# Shaping a minibinder against a CENP-V/GFA domain protein

The target is a CENP-V/GFA domain-containing protein, or possibly one domain of it.

Target sequence: MWRAYPCCTAVLYGPMDSTVEPAPHLTGRCNCGAVQYEITAPLVSAGYCHCKRCQRRSGAGATANAVAQHGSVHILEGASALVAWDPGDGTFLKEFCGVCGSHLFARNPRDPFDRKVRLGPLDGDPGVRPARHSFAAYAPAWEPIAENGLPRFDERPPA

Its site combines strand residues, including Glu38, Val73 to Leu76, Glu95, Arg107 and Arg115, with a short helix at Ala79 and loops carrying His70, Pro112 and Phe113. The 65-residue binder meets it through helices 1 and 3.

Starting design: GKMTQDERFAKMYEAQGVAYQEIRAGRMKGLKTREEKAAFLQAVLSKEDIEPDDAALIIRALLDS

The predicted pose of the binder on its target:
Amino acid sequence: MWRAYPCCTAVLYGPMDSTVEPAPHLTGRCNCGAVQYEITAPLVSAGYCHCKRCQRRSGAGATANAVAQHGSVHILEGASALVAWDPGDGTFLKEFCGVCGSHLFARNPRDPFDRKVRLGPLDGDPGVRPARHSFAAYAPAWEPIAENGLPRFDERPPA
Amino acid sequence: GKMTQDERFAKMYEAQGVAYQEIRAGRMKGLKTREEKAAFLQAVLSKEDIEPDDAALIIRALLDS
């Protein structure tokens, strides 16, 4: 017998204000709501990452991320609650809410407006779909990669 | 010591959010040129605890997006 799990209470946001620009308006937040943000341009280059680092940081078999256009992510509340973890290898820093632990972004260490965003914290349909599986060789046996026709790259995909 | 890059960026994100709220509220409605918009955003950002070079980066990012 199936039973619905009430995981989170739905939060109703006000209507998107589109009177100024025709650009898409996406909203997102961490689980506790301390960090709230908007994205004012379409997301691009979405994909799944199966690397072990993503697994350990998320507790899941993969993460789903997209590249945000430069400067399009606007932190409306809680910029001071963001914590950045530096992997130490020159790659993007990983940003998460210091209150509830929600992973939200990865950002260029040299450009604060160059970000990737996690798809899961977005309030609605991101307007993109993951197009590839990166680091597929690291996918855990307990969560096999879906047979969904997407290209799989054993390591970092070609540029 | 010197402010860390993470502390600097956190202040920039806060300031960007303040400036974006002014745009979202329509307070640049009626400004026509990039120069007029930049002057407005500079005035908004002058009240924030950020360096002048960082304010310039925020203005560029806001006007290019």

Nothing here was measured: all structures and effects on binding are computed. Each mutant is made from the best design so far, the current lead, and compared with it.

## 1. F9V and S65Q

Do F9V and S65Q make a better binder, a worse one or an equivalent one? A far better one, by prediction.

In helix 1, the binder's Phe9 lay against target Arg107 and Pro112, while the smaller Val9 keeps only Arg107. Gln65, at the binder's tip, just grazes the target, as serine did. Binder Tyr13 trades its hydrogen bond to target Arg107 for contact with Ile75, Leu82 and Glu95. Removing the ring may let Tyr13 settle in, though neither edit is tested alone. Both are carried forward.

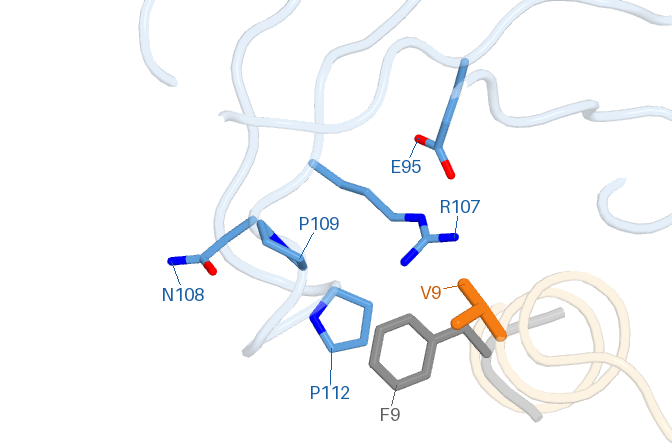
F9V near target Arg107 and Pro112, with the old side chain gray, the new one orange and target residues blue. Dashes in these pictures mark polar contacts in a single prediction; the text counts only contacts that most of the models share.

## 2. Y13M

Is binding tighter or looser after Y13M? Much looser, the model predicts.

Binder Tyr13 fills a largely nonpolar pocket and hydrogen-bonds to target Glu95, Arg115 and the Pro112 backbone. Methionine still touches Ile75, Pro112 and Phe113 but makes none of those bonds, suggesting that nonpolar contact alone is insufficient. Tyrosine stays.

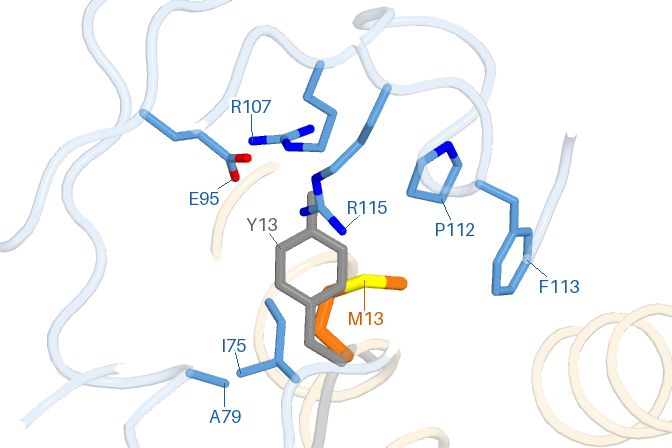
Y13M among target Ile75, Glu95, Pro112, Phe113 and Arg115.

## 3. D6Q

Is binding enhanced by D6Q? Yes, it is predicted to improve.

Early in helix 1, binder Asp6 formed a salt bridge with target Arg107. Glutamine instead rests against target Val83 and hydrogen-bonds to the Ala84 backbone. A longer, neutral side chain apparently offers more here than the charge pair did. This mutant becomes the current lead.

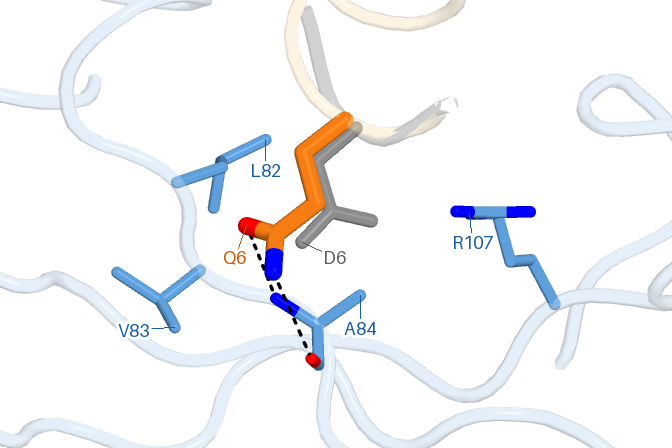
D6Q beside target Val83, Ala84 and Arg107.

## 4. Q16R and Y20F

Would Q16R with Y20F tighten or loosen the grip? Loosen it greatly, in the model.

Binder Arg16 preserves glutamine's hydrogen bonds to the target backbone at Gly71 and Val73, and adds one to His74. Binder Phe20, lacking tyrosine's hydroxyl, loses the bond to target Glu38 and touches only His74, leaving Thr40 and Leu76. That retreat is a plausible cause, but arginine may contribute. Neither edit is kept.

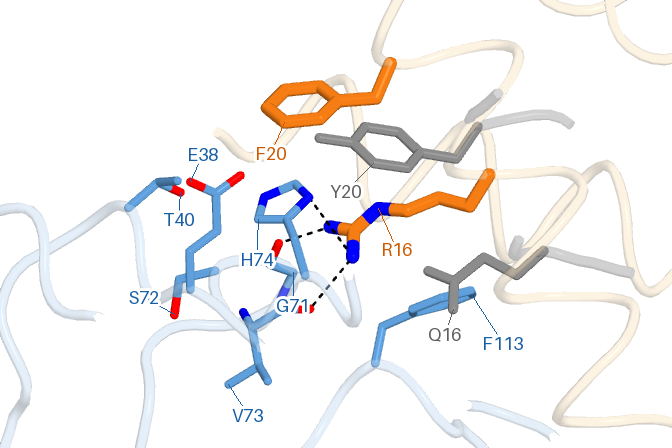
Q16R and Y20F with target Glu38, Thr40, Gly71, Val73 and His74.

## 5. A19L

Does the A19L mutant bind more tightly or more loosely than the current lead? More loosely, according to the prediction.

Neither residue at this helix 1 position makes lasting contact with the target. Binder Asp64 and Gln65 lose hydrogen bonds to target His70 and His74, but the contacts do not reveal why. Alanine stays.

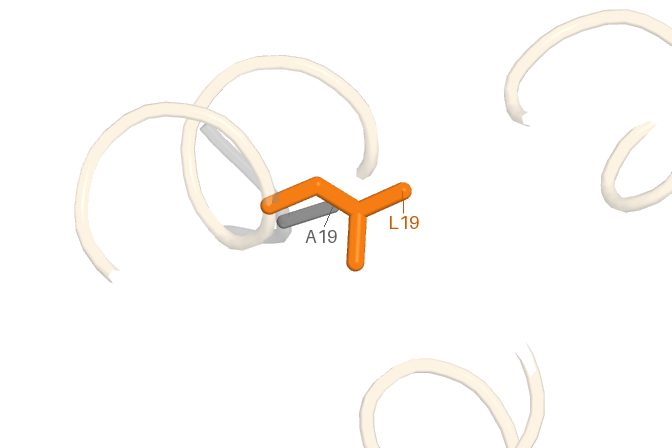
A19L, with no target residue close enough to draw.

## 6. I58F

Is the I58F mutant better, worse or equivalent? It is computed to be far worse.

In helix 3, binder Ile58 leans against target Phe113. With phenylalanine, the model cannot place the binder reliably, so there are no new contacts to interpret. The ring may be too bulky, and isoleucine stays.

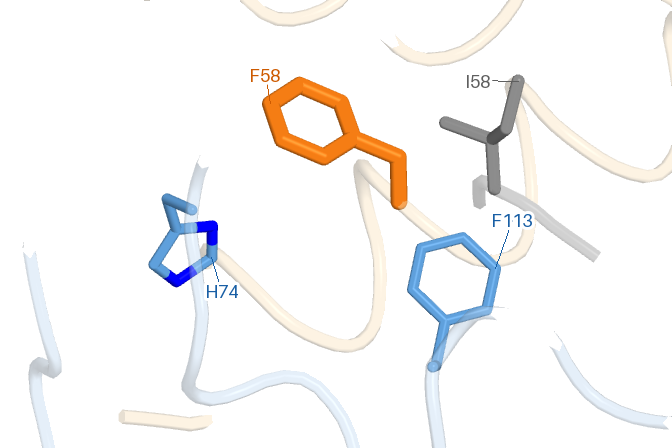
I58F near target His74 and Phe113.

## 7. L57F

Tighter or looser after L57F? Neither, really, as modelled.

Phenylalanine at binder position 57 touches target Phe113 just as leucine did. The binder repositions, its Val9 gaining target Pro112 while its Met12 loses Phe113. Such exchanges may cancel out, and leucine is retained.

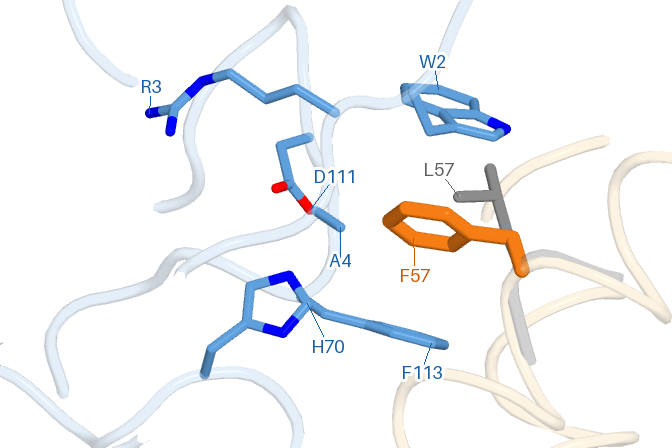
L57F near target His70, Asp111 and Phe113, with the old binder laid onto the new pose.

## 8. E14D

Does E14D enhance binding? Yes, the prediction improves.

In helix 1, binder Glu14 pressed against target Ala79, which the shorter aspartate only brushes. Drawing a charge back from a nonpolar neighbour might help. Yet binder Gln6 and Tyr20 lose hydrogen bonds to target Ala84 and Glu38, so the contacts explain the gain poorly. Asp14 joins the current lead.

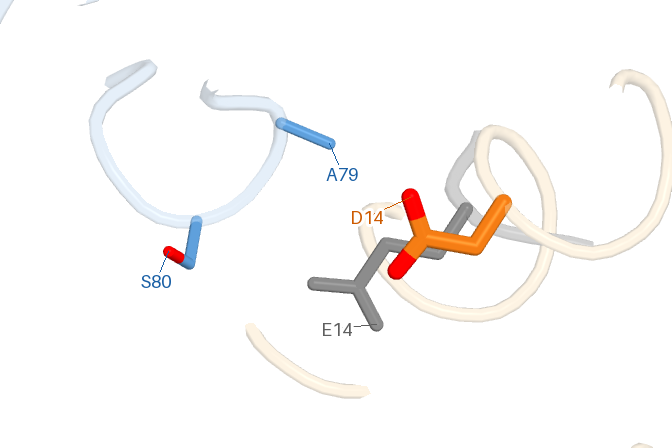
E14D beside target Ala79 and Ser80.

## 9. G17A and E22L

Would G17A with E22L tighten or loosen the hold? Tighten it, the model suggests.

Binder Ala17 lightly meets target Ile75 and Leu76, where glycine made no lasting contact. Position 22 stays off the target before and after. Binder Tyr20 regains target Glu38 and Leu76, and binder Gln16 bonds to target His74. Alanine favors helices more than glycine and may steady helix 1, but the credit belongs to the pair. Both are kept.

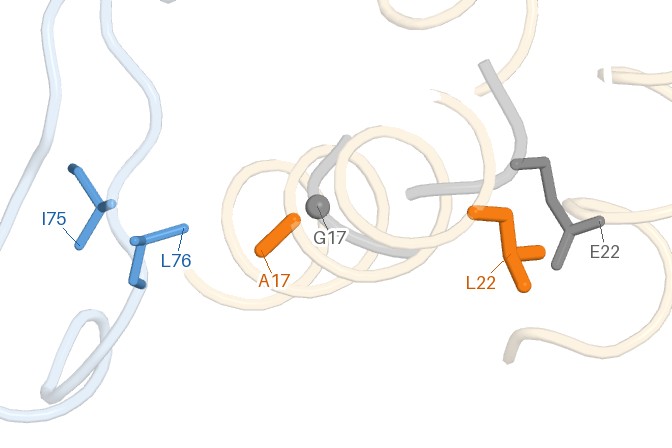
G17A and E22L, with target Ile75 and Leu76.

## 10. Q6W and Y20S

Does the mutant with Q6W and Y20S bind more tightly or more loosely? Far more loosely, by prediction.

Binder Gln6 now hydrogen-bonds to target Glu95 and Arg107; tryptophan gives up both and lies against Val83 and Ala84. Binder Ser20 bonds to target His74 but falls short of Glu38, Thr40 and Leu76. Either loss could be responsible, and both edits are dropped.

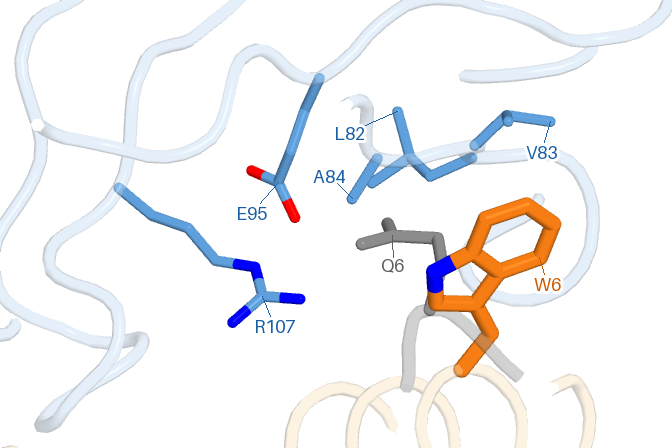
Q6W near target Val83, Ala84, Glu95 and Arg107.

## 11. Q16S and D64N

Do Q16S and D64N leave the binder better, worse or equivalent? Worse, as computed.

Binder Ser16 still touches target Phe113 but loses glutamine's hydrogen bonds to Gly71, Val73 and His74. Binder Asn64 preserves aspartate's bond to target His70. Serine's short reach is therefore the likelier cause, though it is not isolated. The current lead stands.

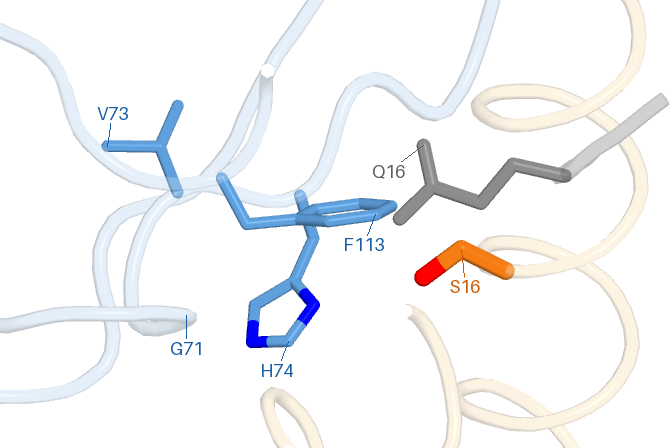
Q16S with target Gly71, Val73, His74 and Phe113.

## 12. Y13F

Is the interaction tighter or looser after Y13F? Much looser, in the prediction.

The binder's ring remains against target Ile75, Pro112, Phe113 and Arg115, but loses Ala79, Leu82 and the hydrogen bonds to Glu95 and Arg115. Only a hydroxyl has been removed, which suggests that it anchors the ring in the pocket. Tyrosine stays.

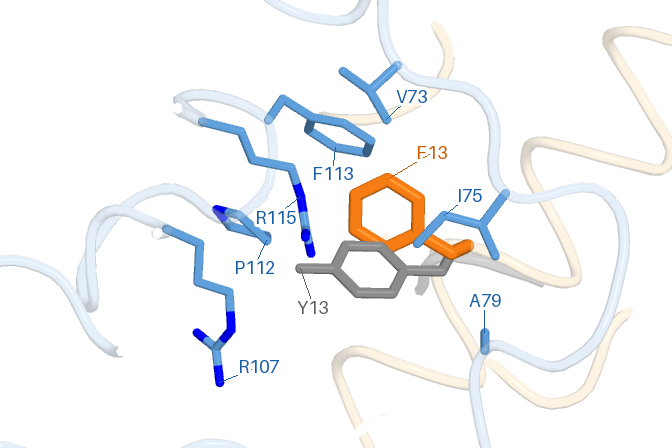
Y13F among target Ile75, Ala79, Pro112, Phe113 and Arg115.

## 13. Y13E

Is binding enhanced by Y13E? No, it is predicted to fall sharply.

Binder Glu13 forms a salt bridge with target Arg115 and touches Ile75 and Ala79, but abandons Leu82, Glu95, Pro112 and Phe113. A charge pair seems a poor substitute for a ring that both fills the pocket and bonds within it. The edit is dropped.

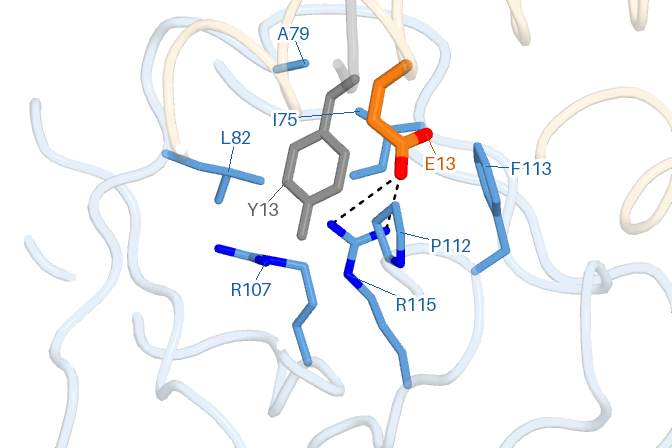
Y13E with target Ile75, Ala79 and Arg115.

## 14. Y13W and D64V

Would Y13W with D64V tighten or loosen the grip? The expected effect is a severe loosening.

No reliable binding arrangement emerges. Tryptophan may crowd the pocket that binder Tyr13 occupied, and valine's side chain cannot replace the hydrogen bond from binder Asp64 to target His70. Their effects cannot be separated, and neither is kept.

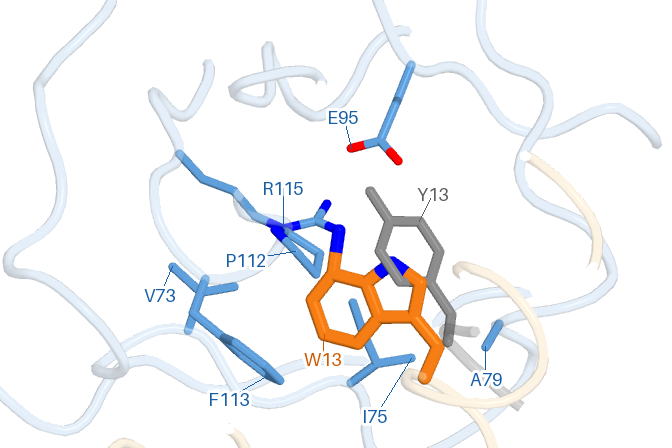
Y13W near target Ile75, Glu95, Phe113 and Arg115.

## 15. A17I

Does the A17I mutant bind more tightly or more loosely? Far more loosely, the model says.

Binder Ile17 makes fuller contact with target Ile75 and Leu76 than alanine did, but binder Gln6 loses target Ala84, Glu95 and Arg107. The branched side chain may act as a wedge, gaining local contact while displacing the start of helix 1. Alanine stays.

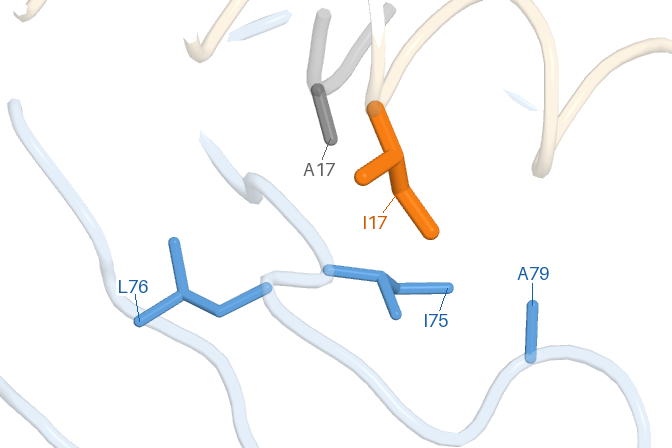
A17I facing target Ile75, Leu76 and Ala79.

## 16. Y13R

Is the Y13R mutant better, worse or equivalent? Far worse, by prediction.

Arginine might seem a match for target Glu95, yet the model finds no convincing placement for the binder. It lacks tyrosine's ring and hydroxyl, and probably faces repulsion from target Arg107 and Arg115. Tyrosine stays.

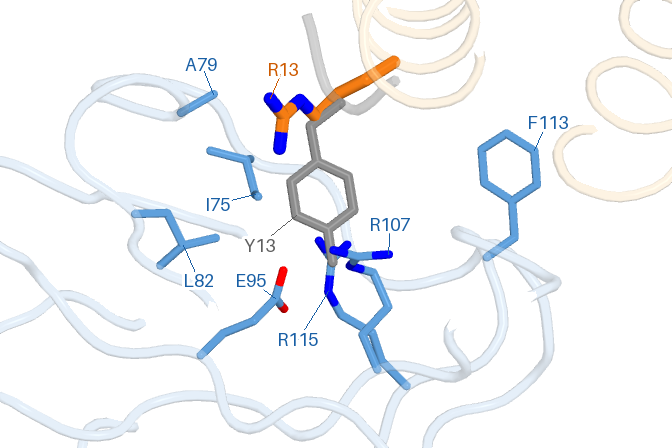
Y13R near target Glu95, Arg107, Phe113 and Arg115.

## 17. A61E

Tighter or looser after A61E? Much looser, as modelled.

In helix 3, binder Ala61 sat against target Phe113. Glutamate leaves that ring and bonds to target His70, which binder Asp64 loses. The edit appears to sacrifice a snug nonpolar contact merely to change His70's partner. It is discarded.

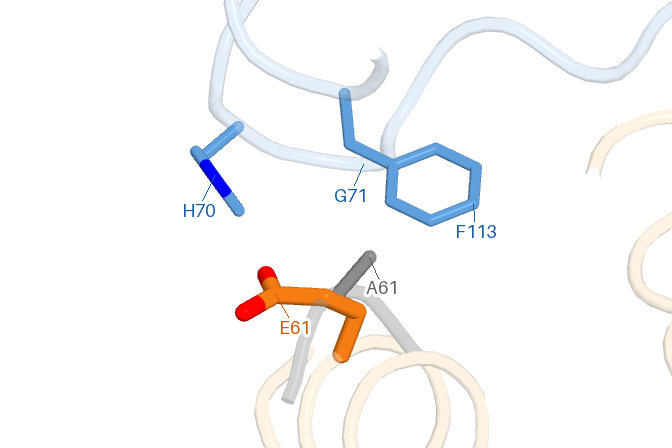
A61E with target His70, Gly71 and Phe113.

## 18. L57P and R60L

Do L57P and R60L enhance binding? No, the prediction is essentially unaltered.

Binder Pro57 only skims target Phe113, where leucine made firmer contact. Binder Leu60 grazes target His70, as arginine did, but no longer Asp111. Both positions seem peripheral, although proline usually disturbs helices. Neither edit is kept.

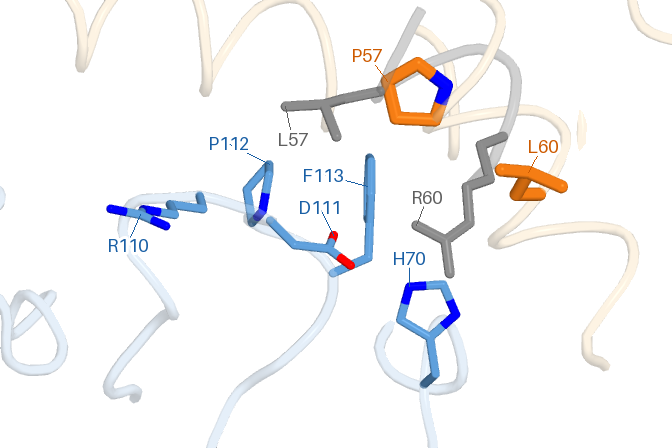
L57P and R60L near target His70, Asp111 and Phe113.

## What this target wants

The best design overall is mutant 9, carrying D6Q, F9V, E14D, G17A, E22L and S65Q. It is predicted to bind far better than the starting design, with a confidently modelled interface.

Final design: GKMTQQERVAKMYDAQAVAYQLIRAGRMKGLKTREEKAAFLQAVLSKEDIEPDDAALIIRALLDQ

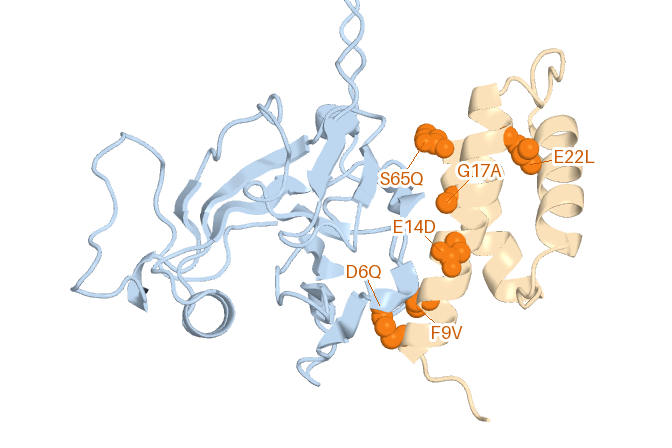
The final complex, with the target pale blue, the binder pale orange and side chains that differ from the start as orange spheres.

Above all, the predictions favor tyrosine at binder position 13, its ring among nonpolar target residues and its hydroxyl bonded to Glu95 and Arg115. Around it, they favor long polar side chains on binder helix 1: Gln6 for target Glu95 and Arg107, Gln16 for the backbone at Gly71 and Val73, and Tyr20 for Glu38. The evidence for positions 16 and 20 comes from paired edits. Binder Arg24, never varied, also pairs with target Glu38.

Target Phe113 is cradled by the binder's nonpolar Met12, Leu57, Ile58 and Ala61, of which position 57 appears tolerant. Binder Asp64 and Gln65 add hydrogen bonds to target His70 and His74.

Elsewhere on the binder, the predictions lean toward compact residues: Val9, Asp14, Ala17 and Ala19. They argue against replacing Tyr13, adding bulk at positions 17, 19 or 58, or putting glutamate at 61, even when the edit creates a new contact.